Reading an antibody interface with ZapA, mutation by mutation

Our target is the cell division protein ZapA, from a candidate division KSB1 bacterium: METVKKNVKVNIFGSEYTLVANANDNGEIYKIAEYVDSKMREIQALKPNRPLHQIAILTALNITGELFQLHQQESKDFIDFKTKVKYLADKLELGMLDKPEDDTLLRD

Our starting binder is an antibody Fv, with a heavy and a light chain: VH: EVQLVESGGGLVQPGGSLRLSCAASGFTFDDGYMDWVRQAPGKGLEWVADVNLENDDTIYNQRFKGRFTLSVDRSKNTLYLQMNSLRAEDTAVYYCARRVGSFSPFLYWGQGTLVTVSS VL: DIQMTQSPSSLSASVGDRVTITCKASQDVIFVLAWYQQKPGKAPKLLIYSASRLHTGVPSRFSGSGSGTDFTLTISSLQPEDFATYYCQQSFSRPLTFGQGTKVEIK

Predicted complex (target, then binder):
Amino acid sequence: METVKKNVKVNIFGSEYTLVANANDNGEIYKIAEYVDSKMREIQALKPNRPLHQIAILTALNITGELFQLHQQESKDFIDFKTKVKYLADKLELGMLDKPEDDTLLRD
Amino acid sequence: EVQLVESGGGLVQPGGSLRLSCAASGFTFDDGYMDWVRQAPGKGLEWVADVNLENDDTIYNQRFKGRFTLSVDRSKNTLYLQMNSLRAEDTAVYYCARRVGSFSPFLYWGQGTLVTVSS
Amino acid sequence: DIQMTQSPSSLSASVGDRVTITCKASQDVIFVLAWYQQKPGKAPKLLIYSASRLHTGVPSRFSGSGSGTDFTLTISSLQPEDFATYYCQQSFSRPLTFGQGTKVEIK
Repeated sequence: METVKKNVKVNIFGSEYTLVANANDNGEIYKIAEYVDSKMREIQALKPNRPLHQIAILTALNITGELFQLHQQESKDFIDFKTKVKYLADKLELGMLDKPEDDTLLRD
Repeated sequence: EVQLVESGGGLVQPGGSLRLSCAASGFTFDDGYMDWVRQAPGKGLEWVADVNLENDDTIYNQRFKGRFTLSVDRSKNTLYLQMNSLRAEDTAVYYCARRVGSFSPFLYWGQGTLVTVSS
Repeated sequence: DIQMTQSPSSLSASVGDRVTITCKASQDVIFVLAWYQQKPGKAPKLLIYSASRLHTGVPSRFSGSGSGTDFTLTISSLQPEDFATYYCQQSFSRPLTFGQGTKVEIK
């Protein structure tokens, strides 16, 4: 699979960066940059005098925490889906997936 | 420390025009977002428009289809909403609000200014 | 446009009750969801942002949870000053949209 690349300019926390993105990105790189910028500004608002590198590290930690939480939510949704498929299969006498275990982690 | 004070509301006839102002203080008027949000009497909240204070890019709720224009006067730290071709359904309290980033919540709100459109 | 639907539209509860308000987005907003409190004649006040983060100065009896499309605001022990209307709001996509509101009345 080959992808065409292009340079795009984004603004993050008051600075301009030139990034490389797939030509068929449909503007997603701009939305990603805006999300990072928004998180940095929210973190700055909590403690205005924080150095830039700390704001960046806290932003990365915050977004990584969101990623891990979404990953756990997807696991719960998959378990719910398996439960519904088994219910329908039992009504149709098909026999399906293993019964999922409930596995919940709280990050906040 | 951040304060937003709306003014310019009042009674106006259908088809008329009105210009709302939002005087801002307590922050630098050169980054983040400013928004107009309205609330019809006894009803919920409706987003009208925002501006990115860094570059003056504006986005409008399509419901208002060119009748409302948002502008900024940086020398006065003031946000404006020009409302034209007003209709009875535009009767609402209009709030000025601030978000620090594009995905951020409405962190600061003004007290609102009432616009009444009736004969 | 992303529609935000709150349940219930209104409720009555006693001081000390646990109150739960739900908000459902018509499209995935990941965590970009805020909750506001509004008292009659006043502007809304931010309670929760990023789905679960408590805004500075908001009492800890308020909490938020959820991601994607399903969100919950919880008041663990309702106080007399919590009489208000509560709104959820997404900032993931323009137009920014609010739920229709949930009016909480204290007996």

The site is mostly helical. One stretch of ZapA runs from Lys31 through Glu34, Tyr35, Ser38, Lys39, Arg41 and Glu42 to Leu46, and another presents Asn62, Glu66, Gln69, Leu70 and Gln73. Gly14 lies in a loop. Antibody residues are marked heavy or light and numbered sequentially along each chain; all others are ZapA's. The structures here are computed, not measured, so every effect on binding is a prediction.

We begin in CDR-L2, with light serine 52 to leucine, which is predicted to be neutral. The serine has no steady contact, and the leucine only grazes Gln69. Meanwhile heavy Ser104 loses its hydrogen bonds to Ser38, and heavy Ser102 gains a backbone bond there. The starting design remains the running best.

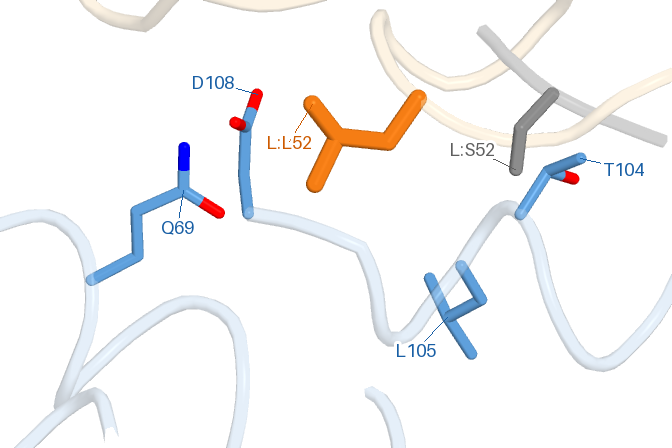
Light serine 52 to leucine near Gln69, with the old side chain gray, the new one orange and target residues blue. Dashes in these pictures mark polar contacts in a single prediction; the text follows the consensus of the predictions, so the two can differ.

In CDR-H3, heavy serine 104 to aspartate is predicted to be strongly deleterious. The serine hydrogen bonds to Ser38 and Glu42 and rests against the glutamate; the mutant has no reliable pose. Aspartate probably replaces a useful hydroxyl donor with a charge that Glu42 repels, and we keep the serine.

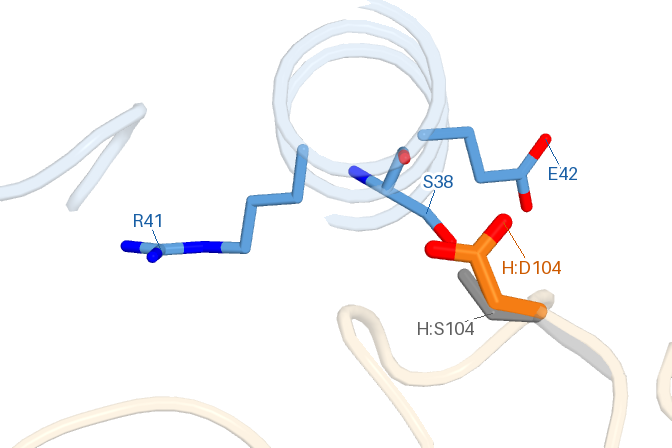
Heavy serine 104 to aspartate, laid onto the earlier pose beside Ser38, Arg41 and Glu42.

Light tyrosine 49 to serine, a framework mutation, is predicted to be harmless. The tyrosine only brushes Glu42 and Leu46, and the serine makes no lasting contact. That large ring apparently contributes little, but removing it gains nothing, so the running best stands.

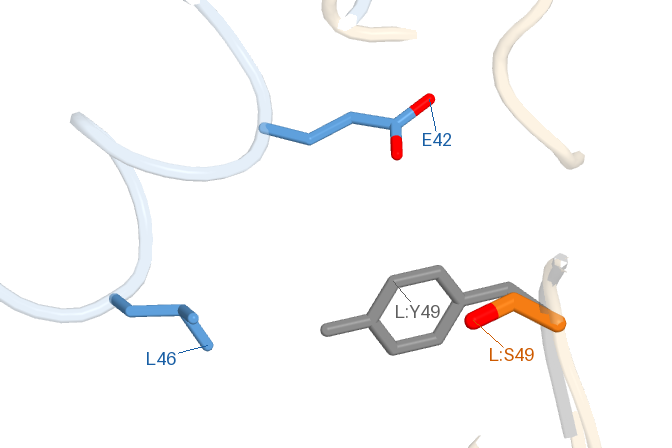
Light tyrosine 49 to serine, with Glu42 and Leu46.

Back in CDR-H3, heavy glycine 101 to serine is predicted to be harmful. Glycine barely reaches Ser38 and Arg41, whereas serine packs against both and hydrogen bonds to Asp37. Light Phe92 also gains a backbone bond to Lys31. However, heavy Val100 loses its packing on Glu42, and heavy Ser104 its bonds to Ser38. The added side chain may shift the loop at a cost the new contacts cannot repay, and glycine stays.

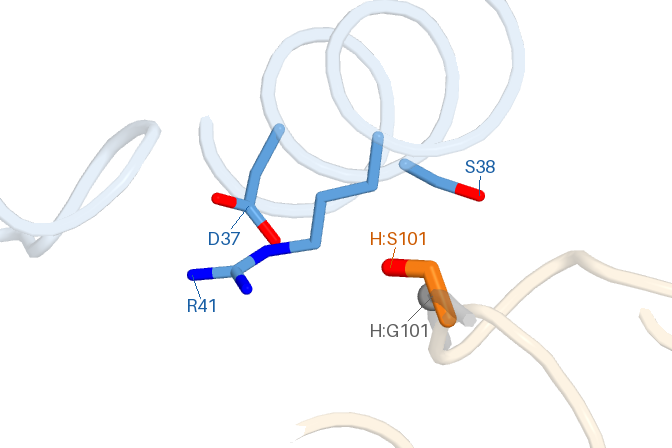
Heavy glycine 101 to serine, with Asp37, Ser38 and Arg41.

Next door, the prediction for heavy serine 102 to aspartate is strongly deleterious. The serine sits lightly against Glu34 and Ser38, while the aspartate design cannot be placed with confidence. A carboxylate beside Glu34 is the likely trouble: even a position with little contact can be sensitive to charge.

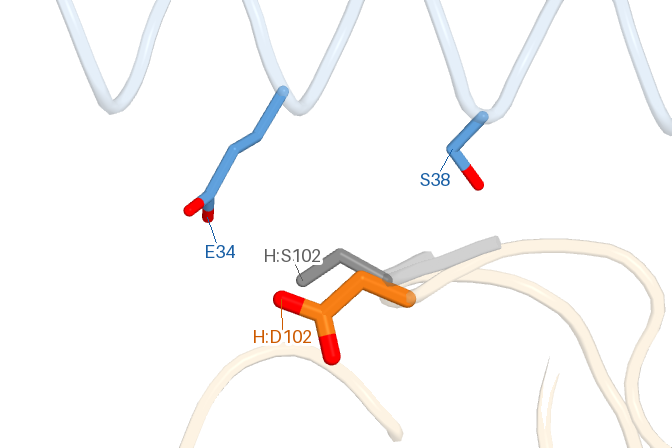
Heavy serine 102 to aspartate, with Glu34 and Ser38.

Heavy phenylalanine 103 to arginine is predicted to be very harmful. The ring lies across Lys31, Glu34, Tyr35 and Ser38, and the residue's backbone hydrogen bonds to Ser38. With arginine, no convincing arrangement emerges. Although Glu34 offers an opposite charge, this spot seems to want a nonpolar side chain of limited size.

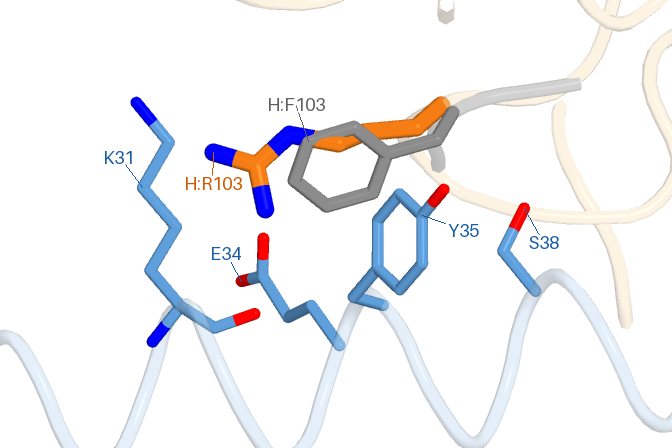
Heavy phenylalanine 103 to arginine, laid onto the earlier pose beside Lys31, Glu34, Tyr35 and Ser38.

Heavy serine 102 to proline is predicted to be deleterious, though less so than aspartate. We go from slight contact with Glu34 and Ser38 to an uncertain pose. Proline restricts the backbone and removes its amide hydrogen, either of which could upset the loop's fit against the helix. The starting design is still the running best.

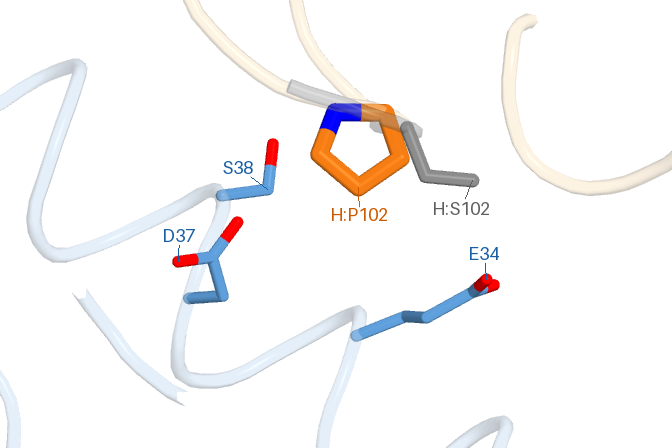
Heavy serine 102 to proline, with Glu34, Asp37 and Ser38.

Over in CDR-L1, light isoleucine 30 to glutamate is predicted to do considerable harm. Isoleucine packs against Tyr35, and the glutamate design finds no dependable pose. Presumably a charge that prefers water is a poor substitute for hydrocarbon beside that aromatic ring.

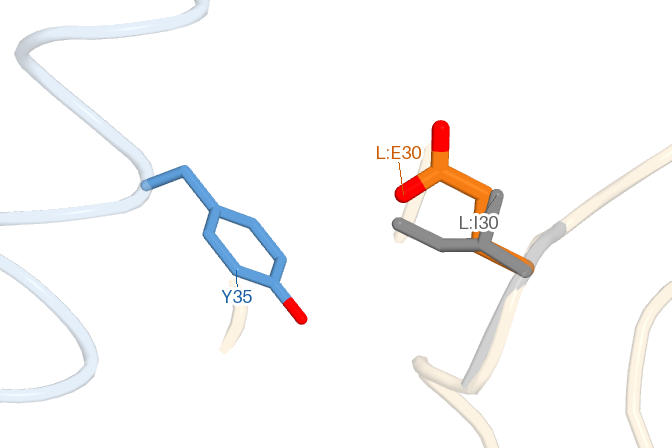
Light isoleucine 30 to glutamate, laid onto the earlier pose beside Tyr35.

For light serine 50 to lysine, in CDR-L2, the predicted effect is strongly deleterious. The serine hydrogen bonds to Lys39; after the mutation, we cannot say where the antibody sits. Lysine cannot accept that bond, and it probably brings both excess length and a positive charge up against Lys39.

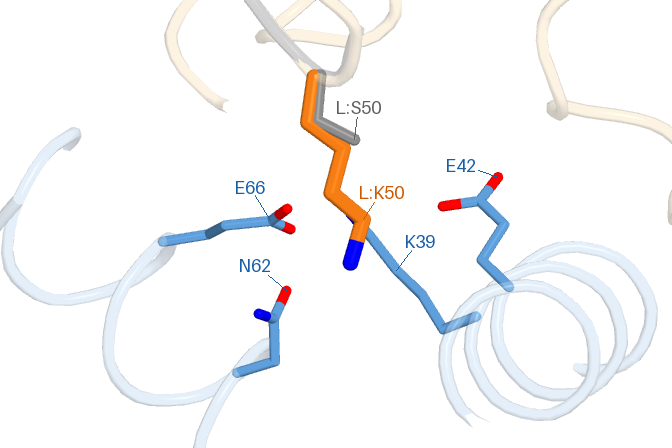
Light serine 50 to lysine, laid onto the earlier pose beside Lys39, Glu42, Asn62 and Glu66.

Heavy serine 102 to alanine is predicted to be neutral. Where serine only skims Glu34 and Ser38, alanine packs on Glu34 and makes a backbone hydrogen bond to Ser38. So the hydroxyl looks dispensable. Alongside aspartate and proline, this suggests the position needs a small, uncharged residue with an ordinary backbone. With no gain, we keep serine.

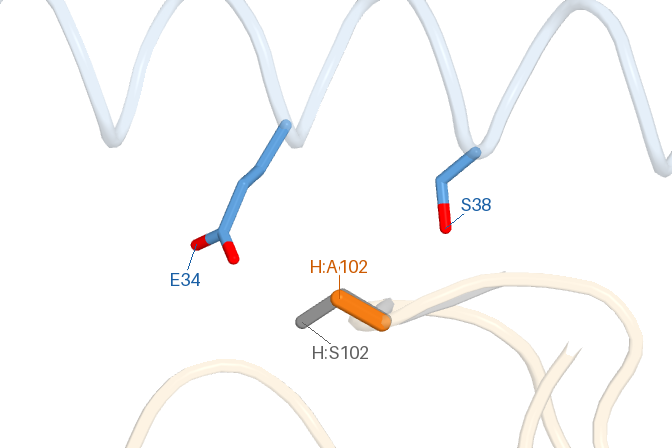
Heavy serine 102 to alanine, with Glu34 and Ser38.

Heavy phenylalanine 103 to tryptophan is predicted to be severely harmful. Phenylalanine's packing along the helix from Lys31 to Ser38 gives way to a model with no trustworthy pose. Being aromatic is evidently not enough, and the larger ring system may simply not fit.

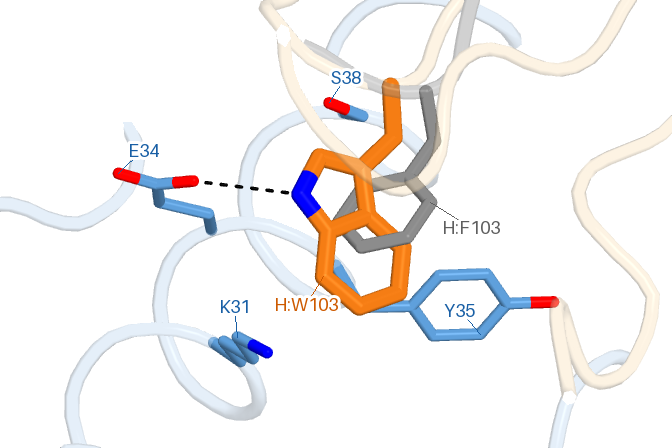
Heavy phenylalanine 103 to tryptophan, with Lys31, Glu34, Tyr35 and Ser38.

With light serine 50 to arginine, the prediction is strongly deleterious. As with lysine, a design with a hydrogen bond to Lys39 becomes one we cannot position reliably. Glu42 and Glu66 are nearby, but rescue neither mutation. Size and charge change together in both, so either could be responsible.

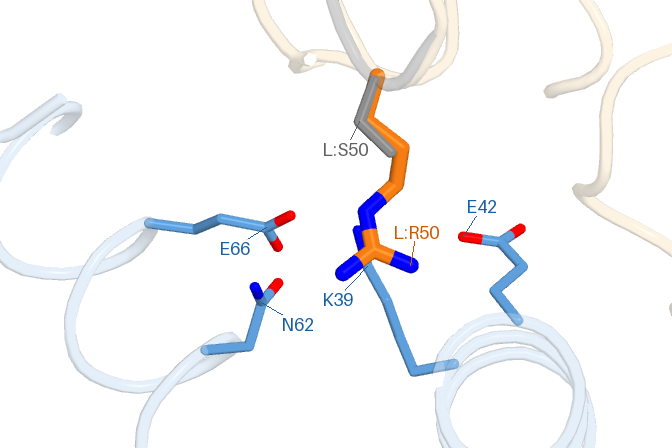
Light serine 50 to arginine, laid onto the earlier pose beside Lys39, Glu42, Asn62 and Glu66.

In CDR-H1, heavy aspartate 31 to glutamate is predicted to be harmless. Both residues form a salt bridge with Arg41, whose flexible side chain can presumably accommodate the extra methylene. The running best keeps its aspartate.

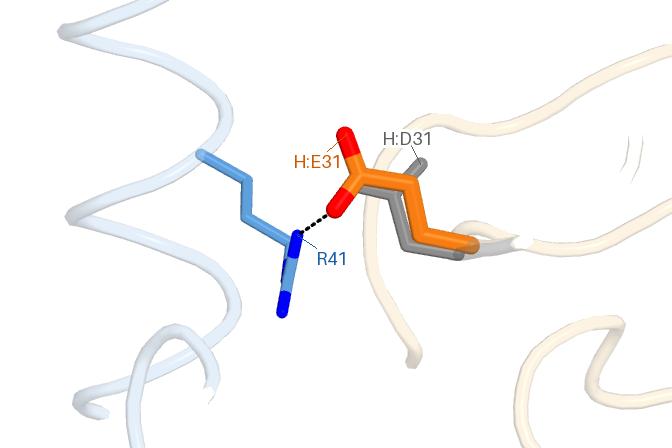
Heavy aspartate 31 to glutamate, with Arg41.

Turning to CDR-L3, light phenylalanine 92 to histidine is predicted to be very harmful. Phenylalanine packs on Lys31, while the histidine design has no well-defined pose. A lysine offers a hydrocarbon stem as well as a charged tip, and the smaller, more polar histidine probably covers that stem poorly.

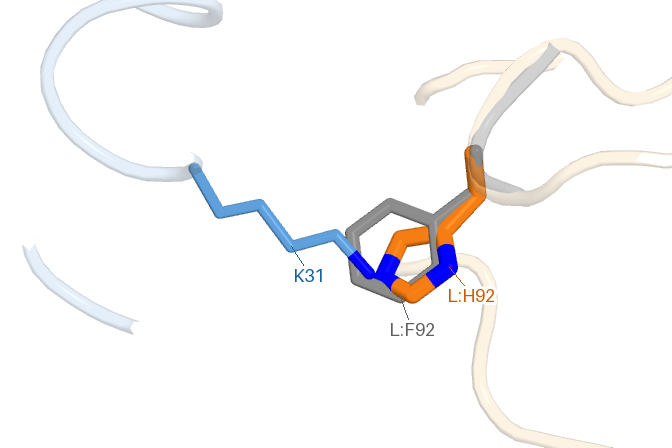
Light phenylalanine 92 to histidine, laid onto the earlier pose beside Lys31.

Light phenylalanine 92 to leucine is predicted to be harmful, but less severely than histidine. Firm packing against Lys31 dwindles to a glancing touch. Leucine keeps the hydrophobic character but seems to lack the reach and broad face of the phenyl ring, so phenylalanine stays.

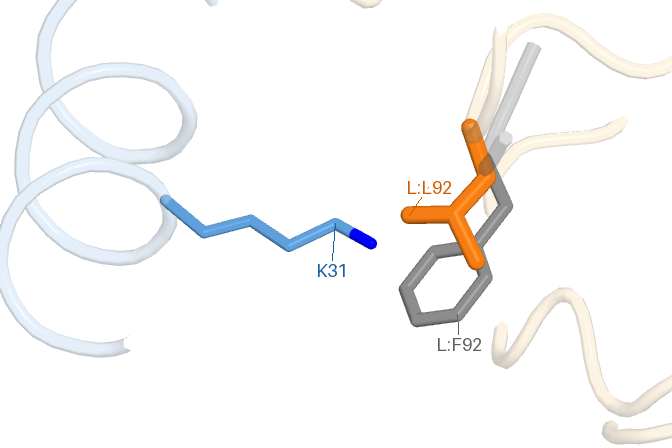
Light phenylalanine 92 to leucine, with Lys31.

Heavy phenylalanine 103 to leucine is predicted to be beneficial. Leucine gives up the packing on Lys31 but keeps that on Glu34, Tyr35 and Ser38, along with the backbone bond to Ser38. Its neighbors rearrange. Light Val32 replaces light Ile30 against Tyr35, and light Phe92 gains a backbone bond to Lys31. Heavy Ser102 picks up a backbone bond to Ser38 as heavy Ser104 loses its bonds there.

Given the arginine and tryptophan results, a plausible reading is that a compact nonpolar residue lets both chains settle better on the helix. This design becomes the running best.

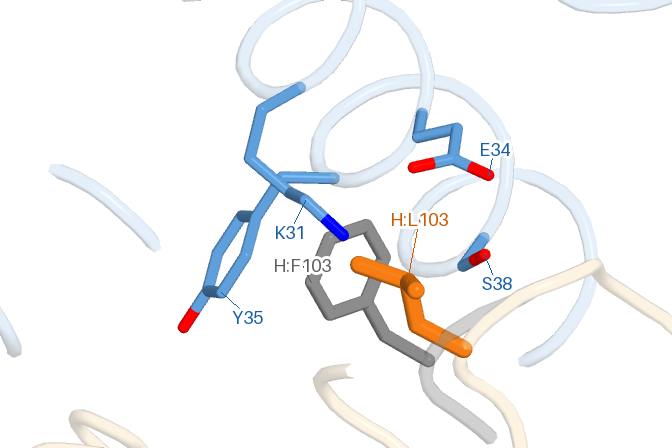
Heavy phenylalanine 103 to leucine, with Lys31, Glu34, Tyr35 and Ser38.

On that background, heavy glutamate 54 to lysine, in CDR-H2, is predicted to be helpful. In the running best, the glutamate forms a salt bridge with Arg41. Lysine gives that up and only grazes Gly14, so these contacts do not explain the gain. Heavy Asp31 still pairs with Arg41, which may make the lost bridge affordable. We carry the lysine forward.

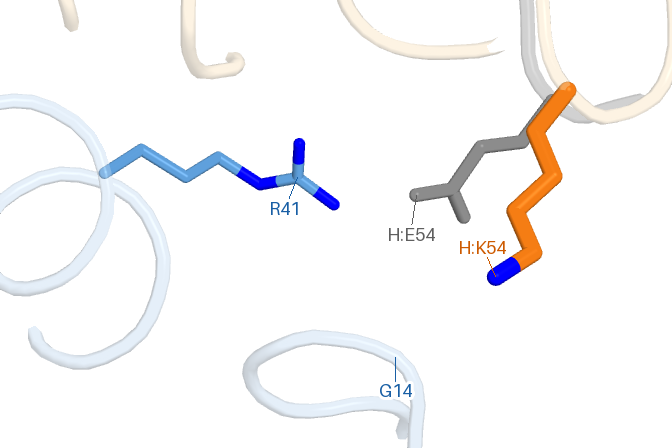
Heavy glutamate 54 to lysine, with Gly14 and Arg41.

The best design overall therefore combines heavy Leu103 and heavy Lys54. It is predicted to be much better than the start, with moderate confidence in the modeled interface. Here is its sequence: VH: EVQLVESGGGLVQPGGSLRLSCAASGFTFDDGYMDWVRQAPGKGLEWVADVNLKNDDTIYNQRFKGRFTLSVDRSKNTLYLQMNSLRAEDTAVYYCARRVGSLSPFLYWGQGTLVTVSS VL: DIQMTQSPSSLSASVGDRVTITCKASQDVIFVLAWYQQKPGKAPKLLIYSASRLHTGVPSRFSGSGSGTDFTLTISSLQPEDFATYYCQQSFSRPLTFGQGTKVEIK

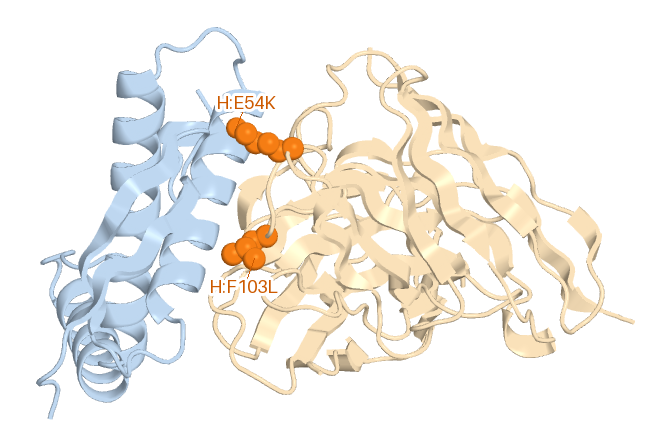
The final complex, with ZapA pale blue, the antibody pale orange and the side chains that differ from the start as orange spheres.

So what does ZapA want from a binder? The predictions favor a closely fitted CDR-H3 along the helix from Glu34 to Glu42. Heavy Val100 packs on Arg41 and Glu42, followed by glycine at heavy 101 and serine or alanine at heavy 102. Heavy 103 does best with a compact hydrophobe, leucine, against Glu34, Tyr35 and Ser38, and heavy Ser104 supplies a hydroxyl for Glu42. Arg41 pairs with either acid at heavy 31, while lysine is favored over glutamate at heavy 54.

On the light chain, the predictions favor phenylalanine at 92 against Lys31, a small hydrogen-bonding serine at 50 for Lys39, and nonpolar residues around Tyr35, from Ile30 and Val32. Light Phe31 covers Glu66, Gln69 and Leu70, and light Arg53 bonds to Asn62 despite lying near the like charge of Lys39, though neither was mutated. Light 49 and 52 appear tolerant.

The models argue against acids at heavy 102, heavy 104 and light 30, proline at heavy 102, arginine or tryptophan at heavy 103, long positive side chains at light 50, and smaller replacements for light Phe92. On this surface, they seem to reward fit more than any single added hydrogen bond or salt bridge.